Student: A phenylalanine stands out at this site, sitting on a target strand that the binder runs alongside. The target is a dehydratase from Pseudomonadota, possibly just one domain: MPPLTRHTLAIYCGASGDHNPIHVDIDFAQSSGLDDVIAHGMLIMAYLGRLLTNSVRPSAIRSFDTRFQAMTKVGDSITASARVVEKYRNGDDRCIRIELAAVDQSGEVKATGTAVLALP

The starting design is a 92-residue minibinder: SYGNMVLLKEVKIRGRNVIVTLIVPPSKLERLKRRVRRFMREYRRDARLISVEARRNAEGNYEVTIRLRRLGSPPALFRVISGLVSDLIFLN

How do they meet?

Tutor: The binder's first strand pairs with target residues R62 to F68, that phenylalanine. Its second helix lies against target M42, M45 and A46 and the loop around D18 and N20. All structures and outcomes here are computed, and none has been checked by experiment. Each round makes one change to the parent, the best binder so far.

Student: Binder I13, on the first strand, touches target M45 and shares a backbone hydrogen bond with target F64. Would I13M strengthen the grip?

Tutor: No, predicted binding stays roughly where it was. Methionine keeps both contacts, and binder S86 gains a hydrogen bond to target H23. One greasy side chain apparently substitutes for another.

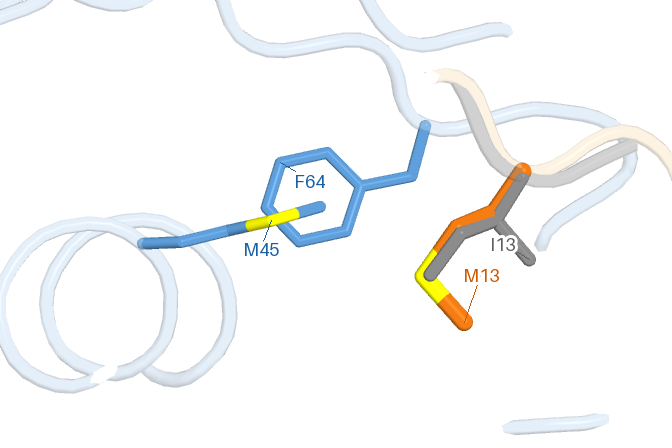
I13M beside target M45 and F64, with the old side chain gray, the new one orange and target residues blue. These views use one predicted model apiece and draw its polar contacts as dashes; the discussion ignores those that don't recur across predictions.

Student: In which direction does I13F, a ring at that same spot, push binding?

Tutor: Nowhere; the prediction stays put. Phenylalanine makes the same contacts, suggesting room for bulk but no reward for it.

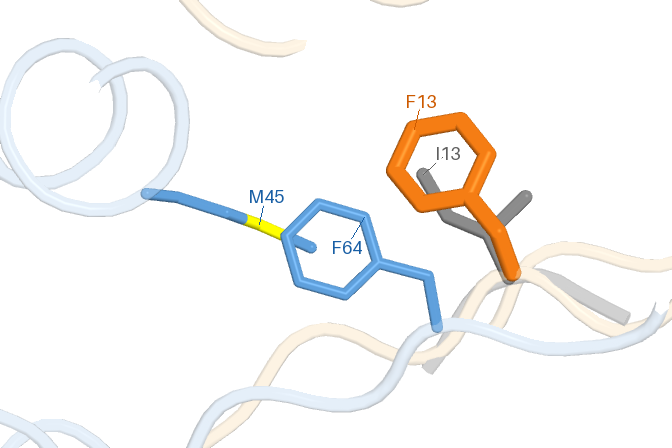
I13F with target M45 and F64.

Student: Next along, R14 touches target S63 and forms a salt bridge with D65. True or false: R14K would boost affinity.

Tutor: False; computed affinity stays level. Lysine keeps S63 but loses the bridge, while binder I13's backbone gains a hydrogen bond to D65. The bridge seems dispensable.

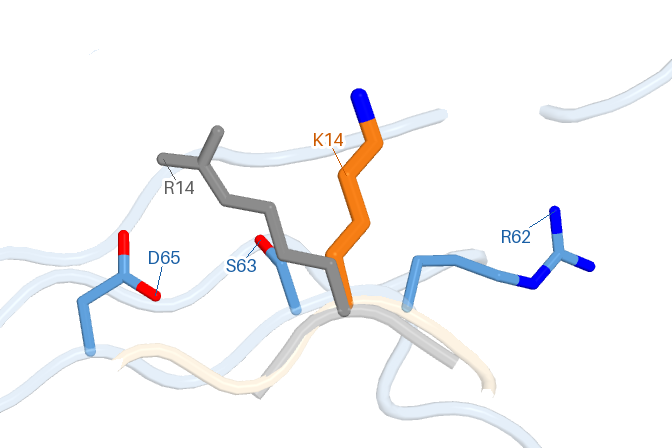
R14K with target R62, S63 and D65.

Student: D46, in the binder's first helix, has no steady target contact. Does D46Y impair binding?

Tutor: No, it improves predicted binding and becomes the parent. Tyrosine makes no steady contact either. Binder F90 trades target I22 for P21, and binder M5 leaves target M71, but these shifts don't explain the gain.

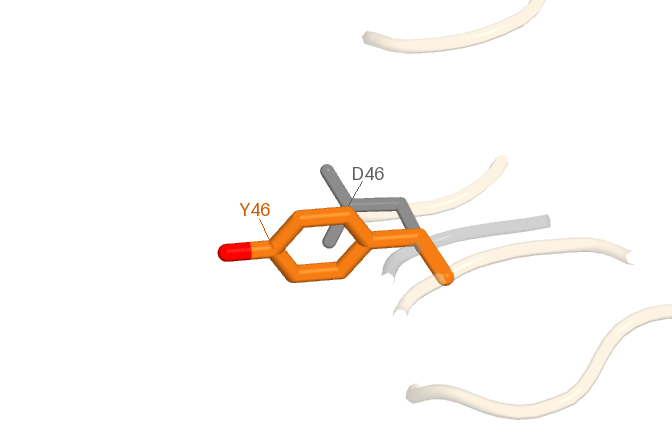
D46Y, with no target residue close enough to draw.

Student: The binder's last residue, N92, also lacks a steady contact. Can N92R be regarded as beneficial?

Tutor: No, it is predicted to be detrimental. Arginine reaches target F28 and hydrogen-bonds to S32, while binder M5 and F90 return to their earlier partners. The cause is unclear, but extra contacts evidently don't guarantee improvement.

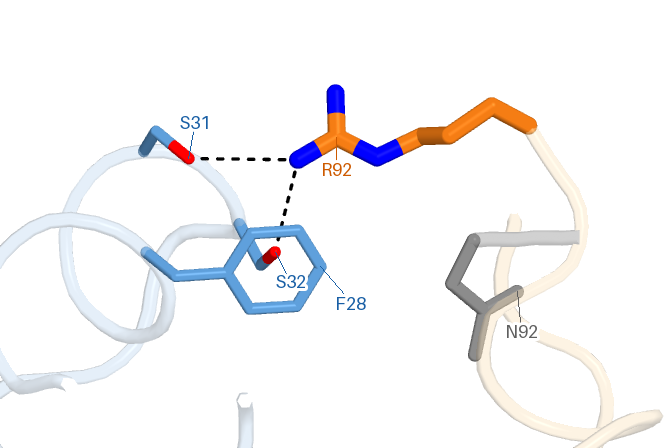
N92R with target F28, S31 and S32.

Student: S86, in the second helix, hydrogen-bonds to target D18 and, through its backbone, to N20. Is the S86F variant tighter or looser than the parent?

Tutor: Far looser, by prediction. The ring rests against D18 and N20, but both hydrogen bonds vanish. This polar loop probably needs a small partner that can bond to it.

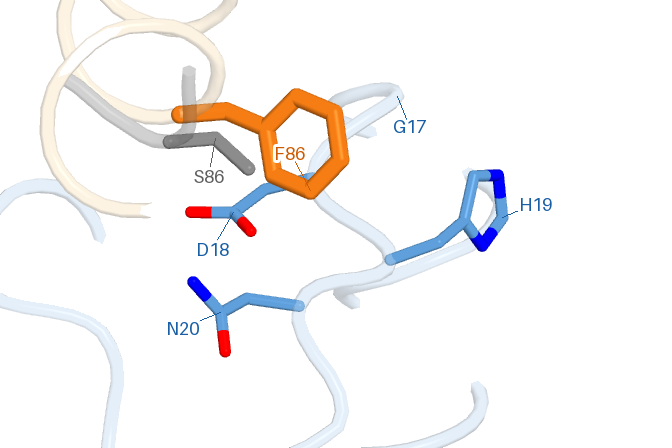
S86F with target G17, D18, H19 and N20.

Student: On the first strand, L8 leans on target F68. Would L8M strengthen the grip?

Tutor: No, it weakens the modelled grip. Methionine keeps F68 and extends to target G41 and M42. Leucine's branched shape may fit the ring better than a longer, floppier chain.

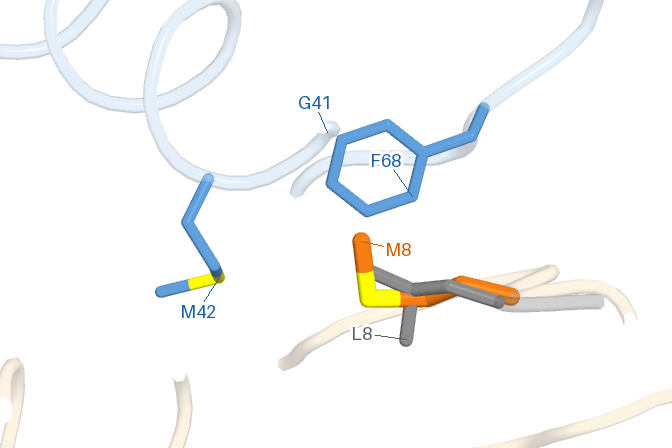
L8M with target G41, M42 and F68.

Student: Y2, in the binder's opening loop, lies against target L34 and M71. In which direction does Y2D push binding?

Tutor: Downward, in the prediction. Aspartate holds neither residue, and a short charged group is presumably a poor cover for that greasy patch. New contacts from binder S82 to target D18 and binder F90 to target F28 don't compensate.

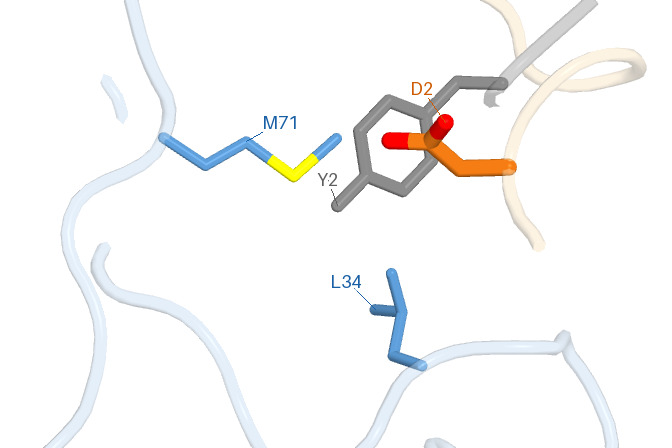
Y2D with target L34 and M71.

Student: Strand residue E10 only grazes target T66, R67 and F68 in this parent. True or false: E10D would boost affinity.

Tutor: False; expected affinity stays level. Aspartate settles against R67 with the same negative charge, so length seems to matter little.

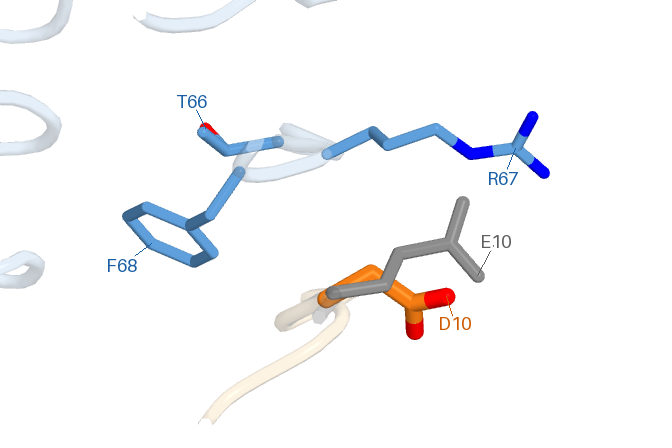
E10D with target T66, R67 and F68.

Student: V11 nestles against target M45 and F68, its backbone bonded to T66. Does V11F impair binding?

Tutor: Yes, predicted binding is severely impaired. The ring keeps those contacts and adds target M42, and binder M5 regains M71. But binder F78 loses target M45, and binder I81 loses M42. The ring likely crowds the second helix off those methionines.

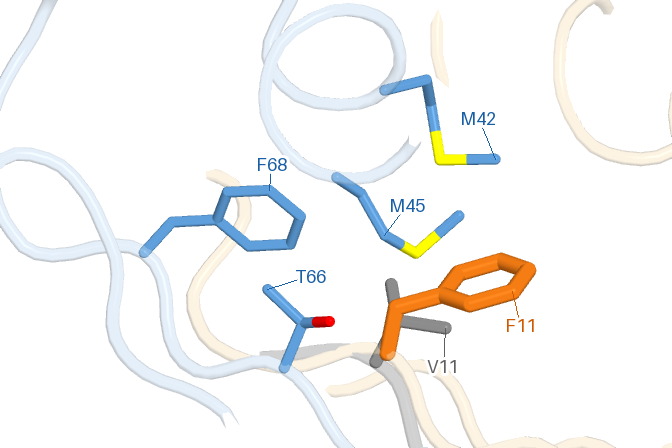
V11F with target M42, M45, T66 and F68.

Student: I89, in the second helix, just brushes target N20. Can I89T be regarded as beneficial?

Tutor: Yes, it is predicted to be beneficial, and it joins D46Y in the parent. Threonine hydrogen-bonds to N20. Its hydroxyl probably gives the asparagine's amide a partner that isoleucine's hydrocarbon cannot.

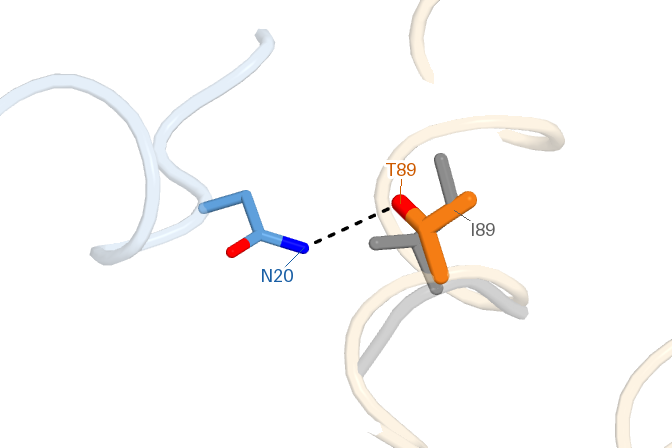
I89T with target N20.

Student: In this parent, N92 skims target F28. Is the N92S variant tighter or looser?

Tutor: Neither; modelled affinity matches the parent's. Serine has no steady contact, though binder F90 reaches target F28 and binder S86 bonds to the backbone of target N20. The terminal side chain seems to contribute little.

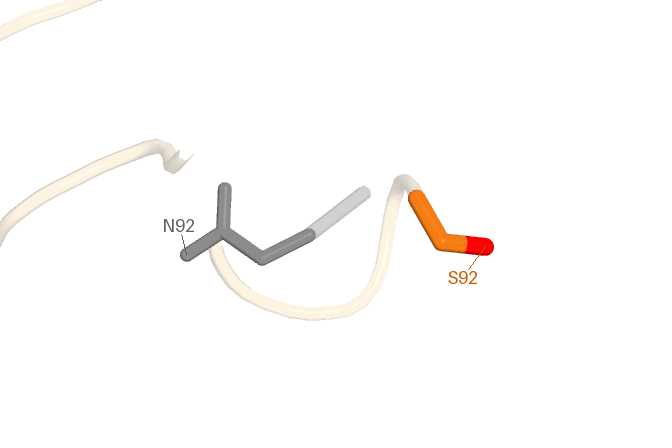
N92S, with no target residue close enough to draw.

Student: Back to L8, still against target F68. Would L8Q strengthen the grip?

Tutor: No, it greatly weakens the predicted grip, and the pose shifts. Glutamine leaves F68 to hydrogen-bond with target R67. Despite new contacts elsewhere, binder G15 loses its backbone bond to target R62, and binder F78 loses target M45 and A46. Leucine's greasy contact may help hold the whole binder in place.

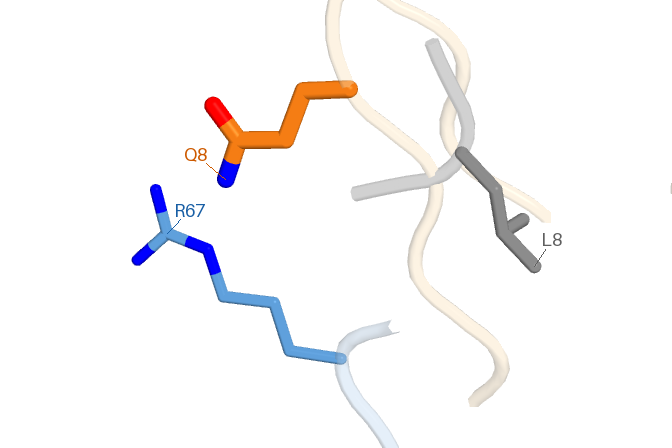
L8Q with target R67, the old binder laid onto the new pose.

Student: Now N92R again, with T89 present and N92 skimming target F28. In which direction does it push binding?

Tutor: Nowhere; the prediction stays put. This time arginine only grazes F28, which binder F90 now touches. The earlier penalty is absent, so the effect may depend on the parent.

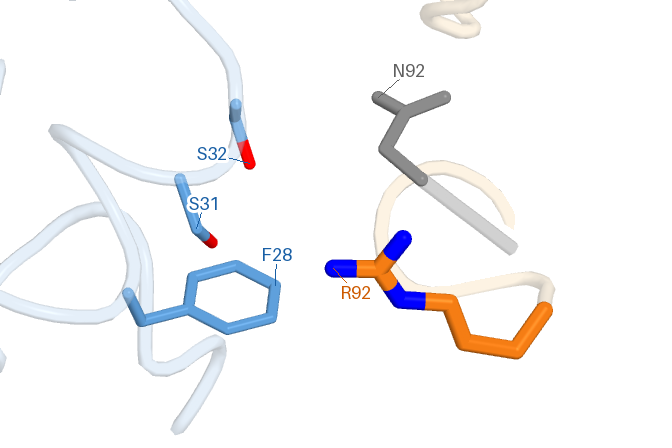
N92R with target F28, S31 and S32, the old binder laid onto the new pose.

Student: Strand residue K12 lies against target D65. True or false: K12Q would boost affinity.

Tutor: False; computed affinity stays level. Glutamine keeps the contact, so a positive charge appears unnecessary even beside an aspartate.

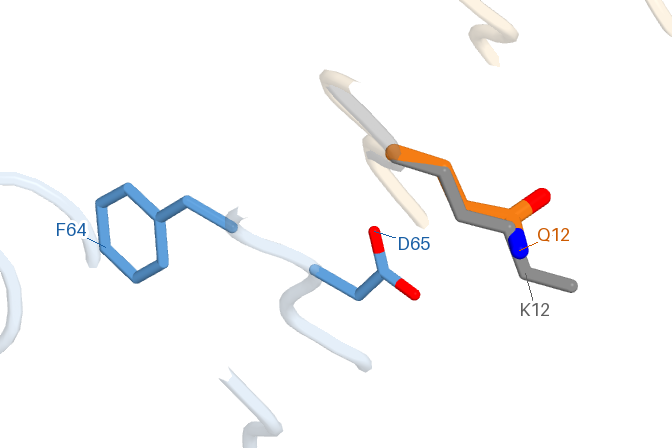
K12Q with target F64 and D65.

Student: Does K12H, facing that same aspartate, impair binding?

Tutor: No; predicted binding is left intact. Histidine keeps the contact and adds a hydrogen bond to D65, which may be worth little more than bonding to water.

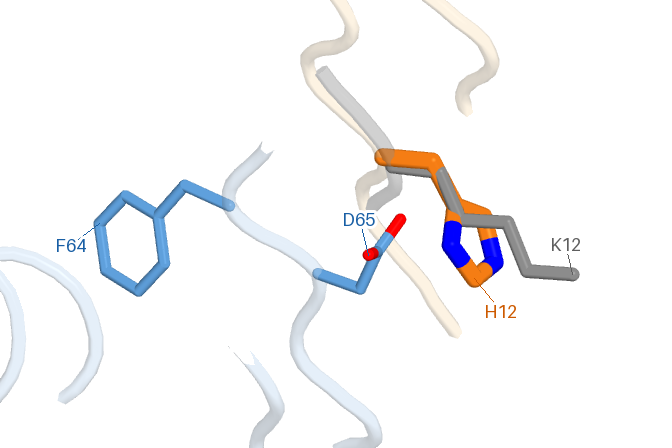
K12H with target F64 and D65.

Student: V11 still sits against target M45 and F68. Can V11L be regarded as beneficial?

Tutor: No, it is predicted to be inconsequential. Leucine keeps those contacts and the T66 backbone bond, and reaches target M42 as phenylalanine did. Binder F78 loses target A46 but keeps both methionines, so modest growth seems to fit.

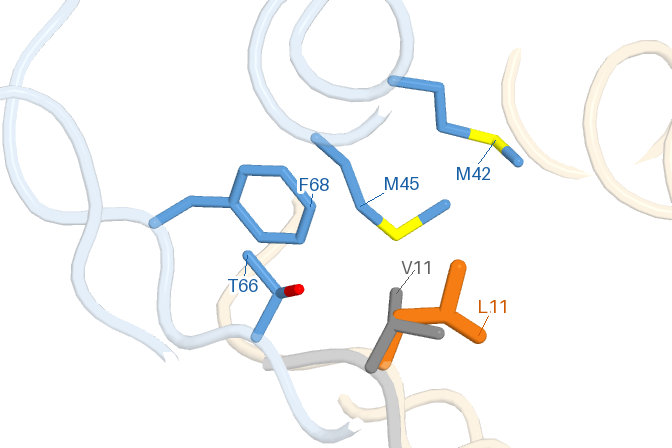
V11L with target M42, M45, T66 and F68.

Student: I13 still touches target M45 and pairs with F64. Is the I13L variant tighter or looser?

Tutor: Neither; expected affinity matches the parent's. Leucine preserves both contacts, and binder S86 gains a bond to the backbone of target N20. Again, side-chain shape seems unimportant here.

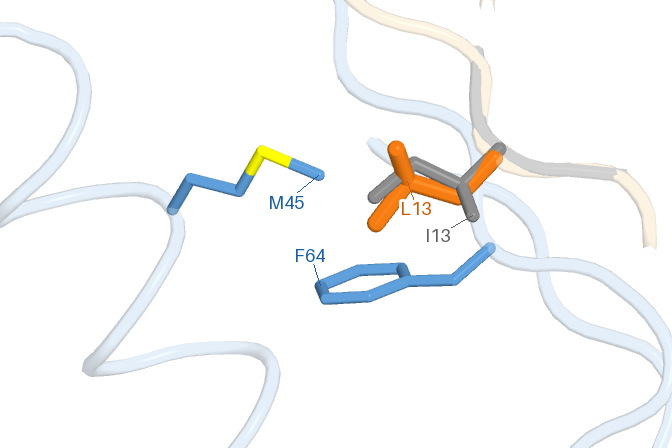
I13L with target M45 and F64.

Student: K12G removes the side chain lying against target D65. Would it strengthen the grip?

Tutor: No, predicted binding stays roughly where it was. Glycine only skims target F64 and D65. Binder I13 loses target M45, binder F78 loses A46, binder R14 loses its salt bridge, and binder E10 nears the like-charged D65. The contacts don't explain why that costs so little.

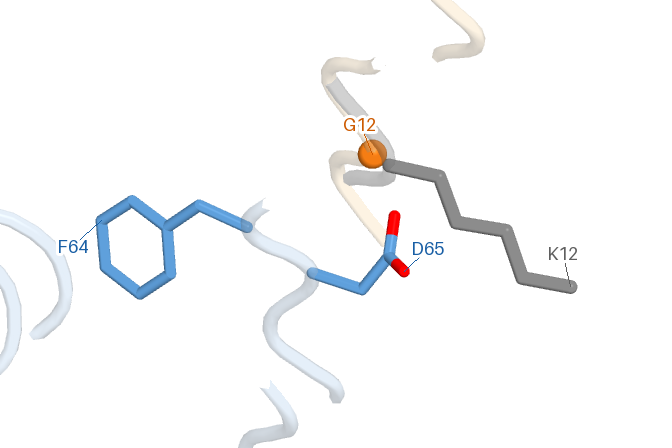
K12G with target F64 and D65.

Student: Which design comes out best overall?

Tutor: The one carrying D46Y and I89T, which has a confidently modelled interface and is predicted to bind better than the start: SYGNMVLLKEVKIRGRNVIVTLIVPPSKLERLKRRVRRFMREYRRYARLISVEARRNAEGNYEVTIRLRRLGSPPALFRVISGLVSDLTFLN

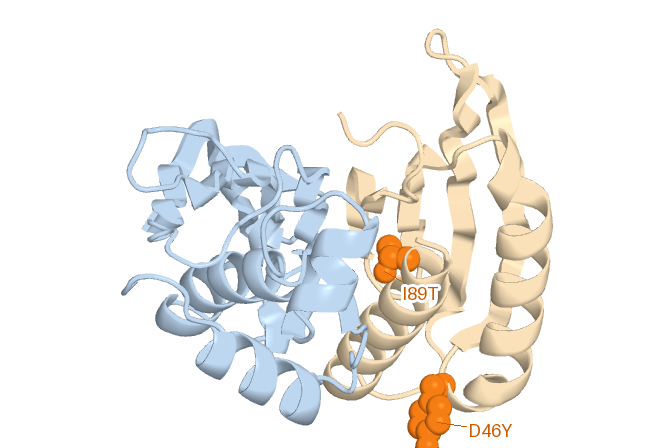
The final complex, with the target pale blue, the binder pale orange and side chains that differ from the start as orange spheres.

Student: So what does this target want from a binder?

Tutor: The predictions favor a strand whose backbone pairs with target R62, F64, T66 and F68, with well-fitted greasy side chains: leucine at binder position 8 against target F68, and valine or leucine at 11 against M45 and F68. Position 13 accepts every hydrophobic residue tried, while 10, 12 and 14 tolerate the changes made. Binder Y2 should keep covering target L34 and M71. Binder F78 and I81 also lie on the target's methionine patch, though neither is varied.

At the target's D18 and N20 loop, the predictions favor small hydroxyl side chains, binder S86 and T89. They also favor tyrosine at binder position 46, for unexplained reasons. They argue against phenylalanine at binder 11 or 86, methionine or especially glutamine at 8, and aspartate at 2, and show no gain from arginine or serine at 92.